Antibody Fv designs against a Thermoactinomycetaceae DUF4240 domain-containing protein

Target sequence: MLAEWLITEYEQNGHLAAEGEVYLPVSAIHEFVKDCVDLNIAIIGLDYVLKQDENFYIRLNSLDCSEILASFTDWNSLVEYCNHIVLSNIEGEQTSENMEYFIPIMIEEFNWRISHLL

Starting heavy (HC) and light (LC) variable domains, each numbered sequentially: VH: QVQLVESGGGVVQPGRSLRLSCASSGFTFGTSTMHWVRQPPGKGLEWVAFIKLASNRSYYSDSVKGRFTISRDNSKNTVYLQMNSLRAEDTALYYCARTSYDLDGTPHDTYWGQGTLVTVSS VL: EIVLTQSPSSLSASVQDRVTITCRASQVIDDFLAWFQQKPGKAPKLLIYAADNLDSGVPSRFRGSGSGTDFTLTISSLQPEDFATYYCQQDDIAPATFGGGTKVDIK

Backbone model:
């Protein structure tokens, strides 16, 4: 999967959690979104991670665009819309020190065409 | 239209296990966040666990970490709570709940089931 | 974890009284604070989300306010159907925690 490969390219810039997840710094969001667009990958959600005193805590709130995916008939339009929502949400959340990292939820065109998110 | 129905409660001895189920309908299952919240008899509400269905990430309160496991079966629109090493203080009415989110990530709606009673006693 | 201290734990009031319930968080939370109403034998019902937003179908006599660590639920003119227990909940950081509840009884 291209999405899994892309995440591994960000491991040095992020935090590799004990279970193998990569937490991406909020500062990487614009570059990450650009890479997803170039690879034709949609970011359909974000989980937020708070860093306090070298500990990481998953926030309860999240971005989830999954319910609107069925309203699209064009993949490129879906990618553009979701990427815009992702960037707007991150900019709104960056006013808090508690929003230093994120975990992206991604889909590729094949997965979108054969089924919607689980 | 949104319906959540819990089941699997009962009376069990300390140290035993029990699995609760929450069957859901009236919404797209894979896009929701599902919670377990418990209420001991005559006491307040206590959050137990939740699962973000899109990311499949689960989170637990400190009182149940390592003993309880939340899971899902999307083909049956069902969320489970596996409760191991049960203690008397786990005695409660267990609700499942669904939280909807606005596009900006703000939680908006929460729907509750009717609850299923778990009693842990000798 | 974030502790929510709810005050008062109980109160008695008459129909048409103004009722104020407070919820204090042990640390700053965003405006991710919800208020629930629970009647005996029933599941909780959402009243207010994100500190000051009325859930659909909730009467306008309910009002949420506050930010940071101090939050308030106000019932401007108490009605007979409002006698219940009220809970605040923070839904910012896991674990999601509830206040201890406020029981509102008829005087």
């Amino acid at each position: 999967m291209l999405a899994e490969w892309l995440i591994t390219e960000y491991e040095q810039n992020g935090h590799l959690a004990a279970e193998g997840e990569v937490y991406l710094p909020v500062s990487a969001i614009h570059e990450f979104v650009k890479d997803c667009v170039d690879l034709n990958i949609a970011i359909i959600g974000l989980d937020y991670v708070l860093k306090q005193d070298e500990n990481f805590y998953i926030r309860l709130n999240s971005l989830d665009c999954s319910e609107i995916l069925a309203s699209f008939t064009d993949w490129n339009s879906l990618v553009e819309y979701c990427n815009h929502i992702v960037l707007s949400n991150i900019e709104g959340e960056q006013t808090s020190e508690n929003m230093e990292y994120f975990i992206p939820i991604m889909i590729e065109e094949f997965n979108w065409r054969i089924s919607h998110l689980l | 239209q949104v319906q959540l129905v819990e089941s699997g409660g009962g009376v069990v001895q300390p140290g035993r296990s029990l699995r609760l189920s929450c069957a859901s309908s009236g919404f797209t299952f894979g896009t929701s966040t599902m919670h377990w919240v418990r209420q001991p008899p005559g006491k307040g509400l206590e959050w137990v666990a939740f699962i973000k269905l899109a990311s499949n990430r689960s989170y637990y309160s400190d009182s149940v970490k390592g003993r309880f496991t939340i899971s899902r079966d999307n083909s049956k629109n069902t969320v489970y709570l596996q409760m191991n090493s049960l203690r008397a203080e786990d005695t409660a009415l267990y609700y499942c709940a669904r939280t909807s989110y606005d596009l900006d990530g703000t939680p908006h709606d929460t729907y509750w089931g009717q609850g299923t009673l778990v009693t842990v006693s000798s | 974890e974030i502790v929510l201290t709810q005050s008062p734990s109980s109160l008695s009031a008459s129909v048409q009284d103004r009722v104020t319930i407070t919820c204090r968080a042990s640390q700053v939370i965003d405006d991710f604070l919800a208020w629930f109403q629970q009647k005996p034998g029933k599941a909780p019902k959402l009243l207010i989300y994100a500190a000051d937003n009325l859930d659909s179908g909730v009467p306008s006599r309910f009002r949420g306010s506050g930010s940071g660590t101090d939050f308030t639920l106000t019932i401007s003119s108490l009605q007979p159907e409002d006698f219940a227990t009220y809970y605040c909940q923070q839904d910012d950081i896991a674990p999601a925690t509830f206040g201890g509840g406020t029981k509102v009884d008829i005087k």

All structures and binding outcomes here are computed predictions, not measurements.

Design 1. The change is LC D92->L, in CDR-L3, and the predicted verdict is strongly stabilizing for binding. The aspartate forms a salt bridge with target R59. Leucine gives that up, but packs against target L50 and R59, adds a backbone hydrogen bond to R59 and keeps the one with target L60. LC A94 loses its contact with L60. Covering this nonpolar patch appears to be worth more than pairing the charge. This design becomes the current lead.

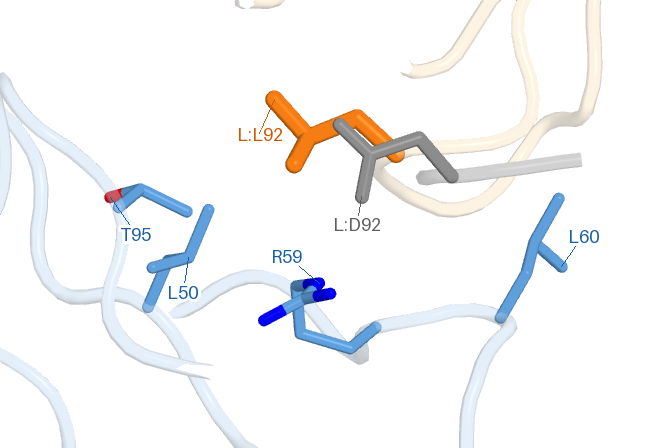
LC D92->L beside target L50, R59 and L60, with the old side chain gray, the new one orange and target residues blue. Only one of the repeated predictions is pictured each time, with dashes for its possible hydrogen bonds; the description keeps to bonds found in a majority of the models.

Design 2. Following LC A96->P, in CDR-L3, the binder is predicted to bind about as strongly as before. Alanine and proline both rest against target L60, so either small nonpolar residue seems to serve. The current lead keeps alanine.

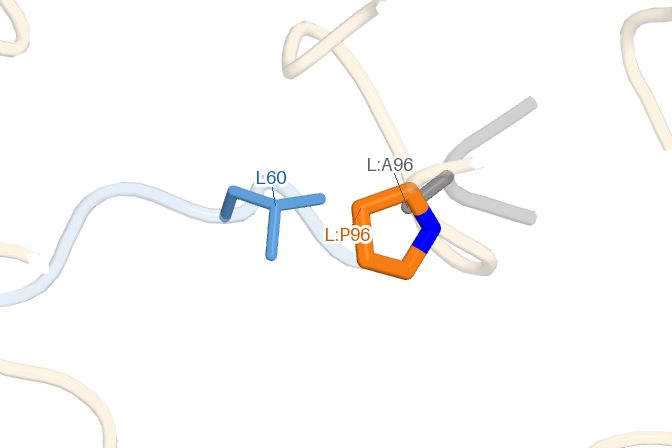
LC A96->P beside target L60.

Design 3. Where HC A54->S in CDR-H2 and LC I93->F in CDR-L3 are made together, predicted affinity falls sharply. The alanine packs against target D64, while serine only grazes D64 and I105. The isoleucine spans target L50, Y57, I58 and R59, but phenylalanine retains just Y57, and LC Q27 loses its hydrogen bond to target Q52. The ring may fit this surface poorly, although the two changes cannot be judged separately. Neither is kept.

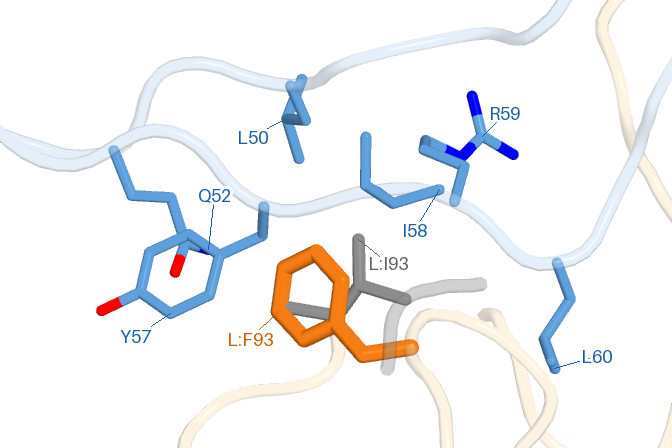
LC I93->F near target L50, Y57, I58 and R59.

Design 4. The predicted consequence of LC F32->V, in CDR-L1, is weakened binding. The phenylalanine lies against target R59, whereas valine makes no lasting contact, probably because it is too short. A new contact between HC D104 and target G92 does not compensate, and phenylalanine stays.

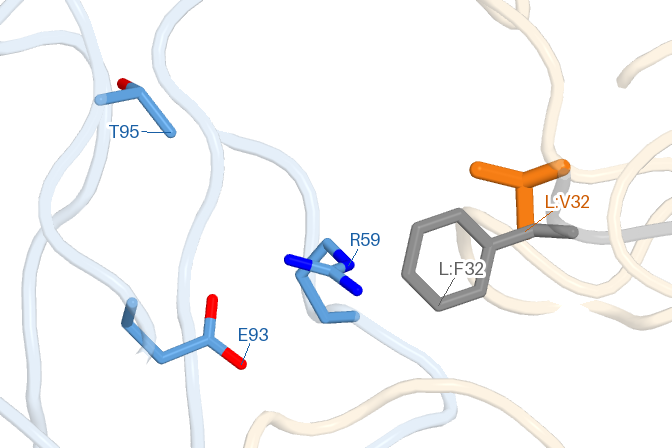
LC F32->V near target R59, E93 and T95.

Design 5. The change HC F50->Y, in CDR-H2, is computed to be destabilizing for binding. Phenylalanine packs against target L60, but tyrosine only brushes L60 and S62. HC K52 also loses its hydrogen bond to the backbone of target N61, though LC F32 gains contact with target T95. The added hydroxyl seems hard to accommodate beside the leucine, and the change is dropped.

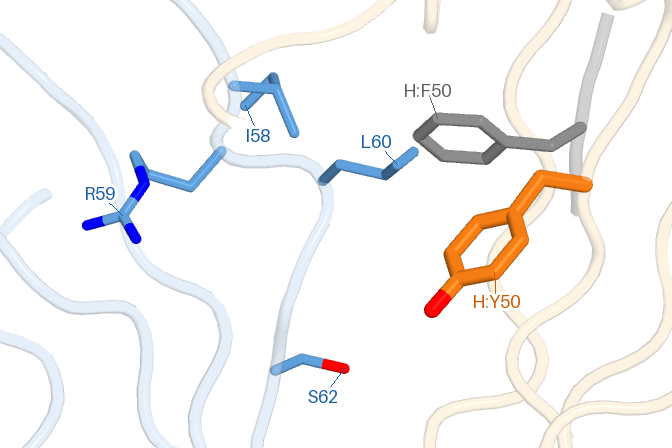
HC F50->Y near target L60 and S62.

Design 6. Following HC Y101->L, in CDR-H3, the binder is expected to bind more weakly. Tyrosine packs against target N61, while leucine makes only a glancing contact with target S62, and HC A54 loses its packing on target D64. Leucine apparently lacks the reach to cover this loop. The current lead is unchanged.

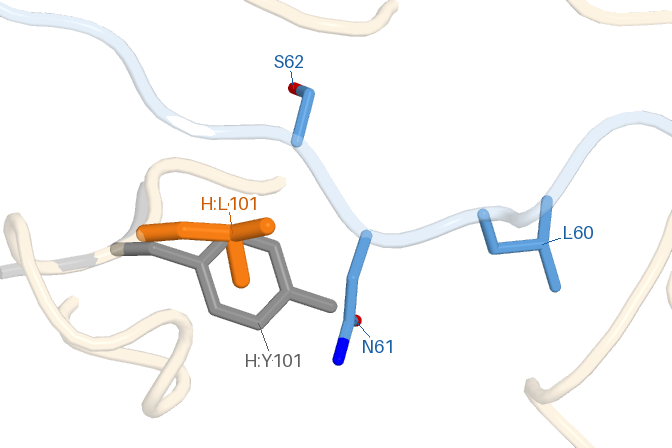
HC Y101->L near target L60, N61 and S62.

Design 7. Where HC K52->R in CDR-H2 is combined with HC D102->G in CDR-H3, predicted affinity climbs. Arginine keeps the lysine's salt bridge to target D47, its packing on S62 and its hydrogen bonds to the R59 and N61 backbone, and adds one to the L60 backbone. HC Y101 gains packing on target L60, while HC S55 loses its hydrogen bond to D47. Neither residue at HC 102 touches the target steadily. Arginine's broad hydrogen-bonding head is a plausible source of the gain, but glycine could contribute through loop shape or charge removal. Both changes enter the current lead.

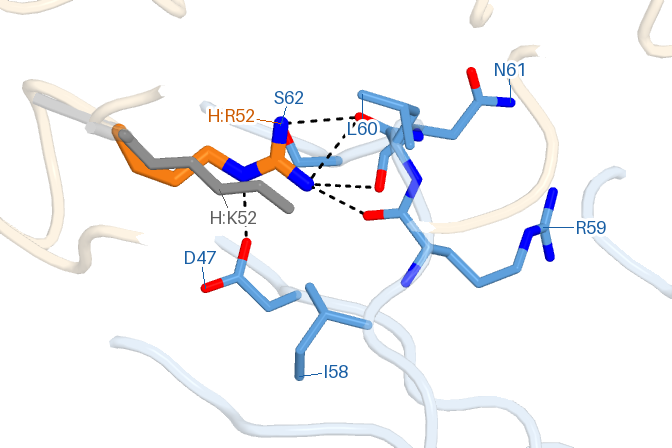
HC K52->R among target D47, R59, L60, N61 and S62.

Design 8. The modelled consequence of HC A54->V with LC L92->D is weakened binding. Valine packs against target I44, D64 and S66, where alanine skims only the last two. The aspartate restores the salt bridge to target R59 but gives up the packing on L50 and R59 and the backbone hydrogen bond to R59. Hydrogen bonds from HC R52 to target N61 and from LC D30 to target S96 also disappear. Design 1 makes the aspartate the likelier cause, leaving valine's own effect unknown. Neither change is kept.

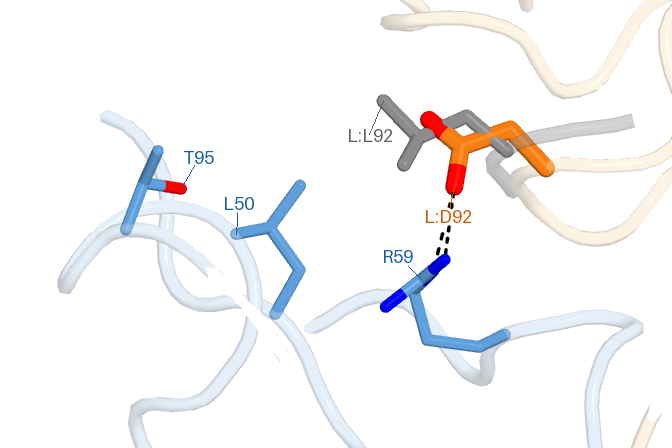
LC L92->D near target L50 and R59.

Design 9. For LC F32->Y, the predicted verdict is neutral for binding. Packing against target R59 gives way to a hydrogen bond with it and packing on target N61, apparently an even trade. Taken with design 4, this suggests that the position needs the reach of a ring, with the hydroxyl optional. The current lead keeps phenylalanine.

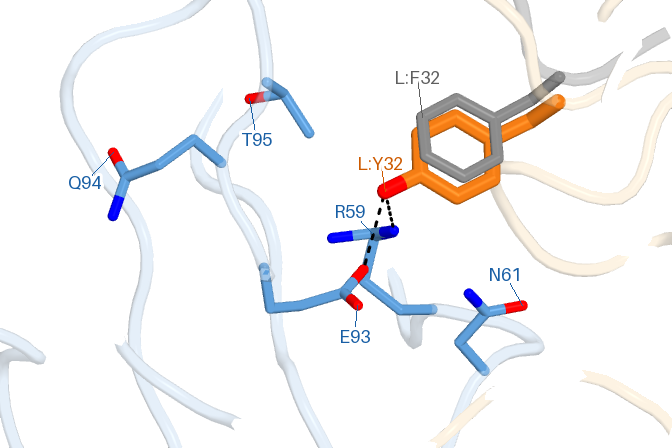
LC F32->Y near target R59 and N61.

Design 10. Following HC G30->Q in CDR-H1 and HC D104->G in CDR-H3, the binder is predicted to bind more weakly. Glutamine loses the glycine's faint contact with target S66, and HC 104 only grazes target N89 either way. HC R52 exchanges its hydrogen bond to the target N61 backbone for one to S62. These small differences do not clearly explain the loss or assign it to either change, and both are dropped.

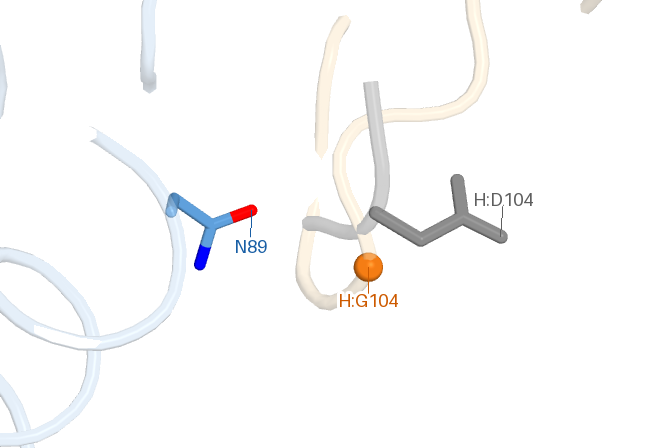
HC D104->G beside target N89.

Design 11. Where HC R57->W is made, in CDR-H2, computed affinity slips. Arginine forms salt bridges with target E21 and D47 and packs against I103. Tryptophan packs against target E21, Y23, I58 and I103 but cannot pair with the charges. HC T31 trades packing on target E67 for hydrogen bonds to D64 and S66, HC A54 gains target I105, and HC Y101 loses target L60. This acidic site seems to value positive charge over extra packing, and arginine stays.

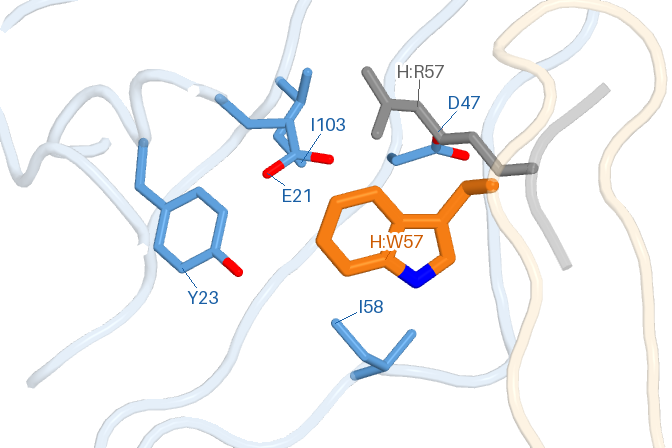
HC R57->W near target E21, Y23, D47, I58 and I103.

Design 12. The expected consequence of LC I93->V is preserved binding. Valine keeps the isoleucine's packing on target L50 and Y57 and also touches I58. Either branched aliphatic side chain appears to suit this nonpolar surface, and the current lead retains isoleucine.

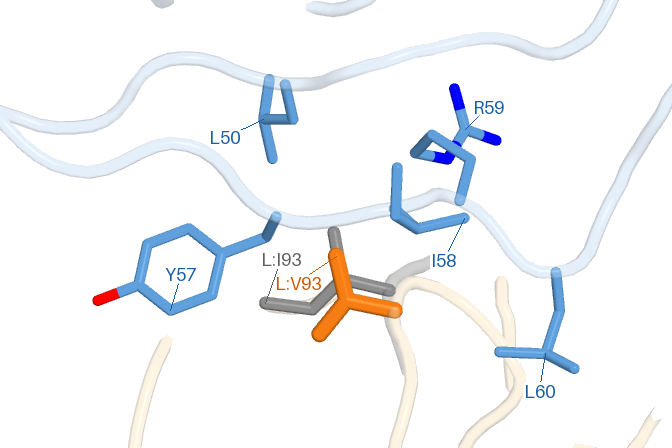
LC I93->V against target L50, Y57 and I58.

Design 13. The change HC R52->N is predicted to be strongly destabilizing for binding. Asparagine still touches and hydrogen-bonds to target D47, but the salt bridge, the bonds to the R59, L60 and N61 backbone and the S62 packing all go. The binder shifts on the target, and HC T31, R57 and Y101 lose packing on target E67, I103 and L60, respectively. A long, positive side chain here probably anchors the whole arrangement. Arginine is retained.

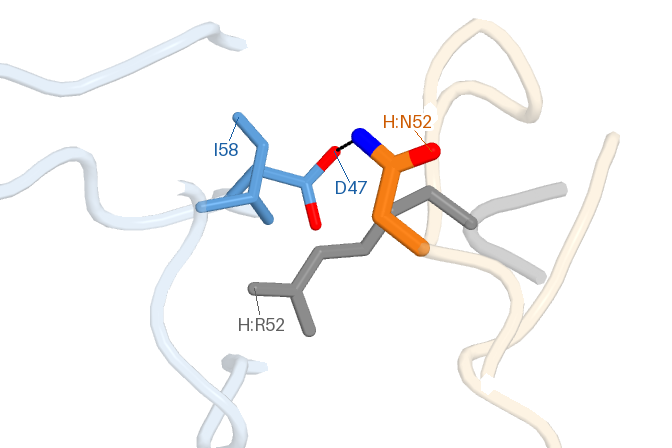
HC R52->N near target D47 and I58, with the old binder laid onto the new pose.

Design 14. Following HC T28->Q, in CDR-H1, modelled binding is about as strong as before. Threonine just reaches target E67, and glutamine touches S66 and E67 just as lightly. The position seems too peripheral for this swap to matter, and the change is not kept.

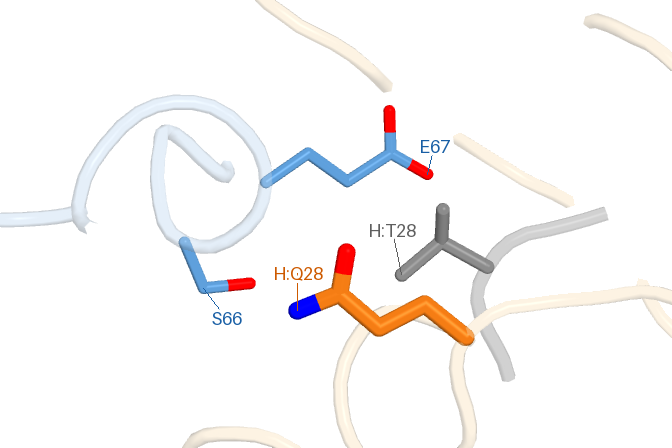
HC T28->Q near target S66 and E67.

Design 15. Where HC A54->L is made, predicted affinity rises. Alanine only skims target D64 and S66, whereas leucine packs against I44, D64 and I105. HC S55 regains its hydrogen bond to target D47, and HC L103 gains packing on target I85. The longer side chain likely fills nonpolar space by the two isoleucines that alanine leaves open. This design becomes the current lead.

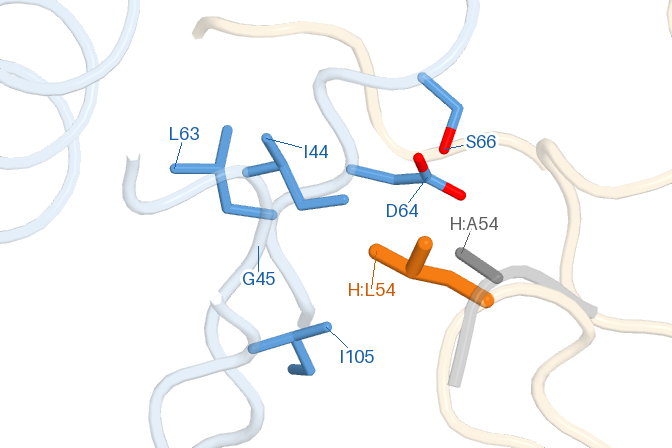
HC A54->L among target I44, D64 and I105.

Design 16. The computed consequence of HC Y101->F is weakened binding. The ring still packs against target N61 but no longer against L60. Since leucine also falls short in design 6, the site seems to need the whole tyrosine. Its hydroxyl bonds to the target L60 backbone in the starting design, though that bond is not seen in the current lead, so its role is uncertain. Tyrosine stays.

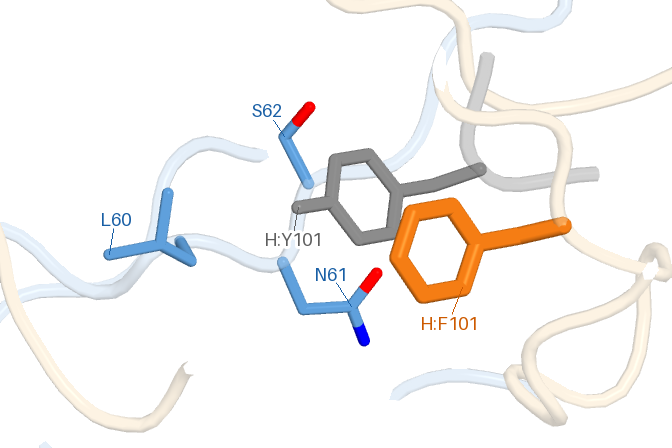
HC Y101->F near target L60, N61 and S62.

The best design overall is design 15, which carries LC D92->L, HC K52->R, HC D102->G and HC A54->L. It is predicted to bind far better than the start, with a confidently modelled interface.

Final sequence: VH: QVQLVESGGGVVQPGRSLRLSCASSGFTFGTSTMHWVRQPPGKGLEWVAFIRLLSNRSYYSDSVKGRFTISRDNSKNTVYLQMNSLRAEDTALYYCARTSYGLDGTPHDTYWGQGTLVTVSS VL: EIVLTQSPSSLSASVQDRVTITCRASQVIDDFLAWFQQKPGKAPKLLIYAADNLDSGVPSRFRGSGSGTDFTLTISSLQPEDFATYYCQQDLIAPATFGGGTKVDIK

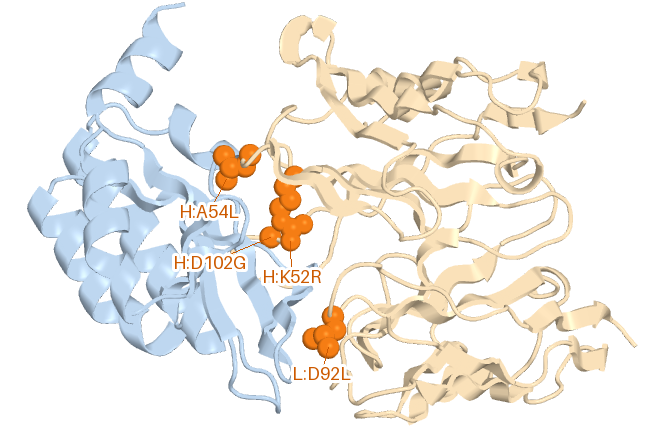
The final complex, with the target pale blue, the binder pale orange and side chains that differ from the start as orange spheres.

The predictions favor a binder that grips the target loop from R59 to S62 and the strands beside it. The acidic site calls for long, positive side chains: arginine at HC 52 to join target D47 to the loop backbone, and at HC 57 to pair with target E21 and D47. Around the loop, the models prefer phenylalanine at HC 50, tyrosine at HC 101, and either of these at LC 32. The nonpolar patches favor aliphatic residues: leucine at LC 92 and isoleucine or valine at LC 93 over target L50 and Y57, and leucine at HC 54 against target I44 and I105.

The predictions argue against aspartate at LC 92 despite its salt bridge, asparagine at HC 52, tryptophan at HC 57, a hydroxyl on the HC 50 ring, and shortening LC 32 or HC 101. Serine at HC 54 and phenylalanine at LC 93 are disfavored as a pair, as are glutamine at HC 30 and glycine at HC 104, but none of these is tested alone.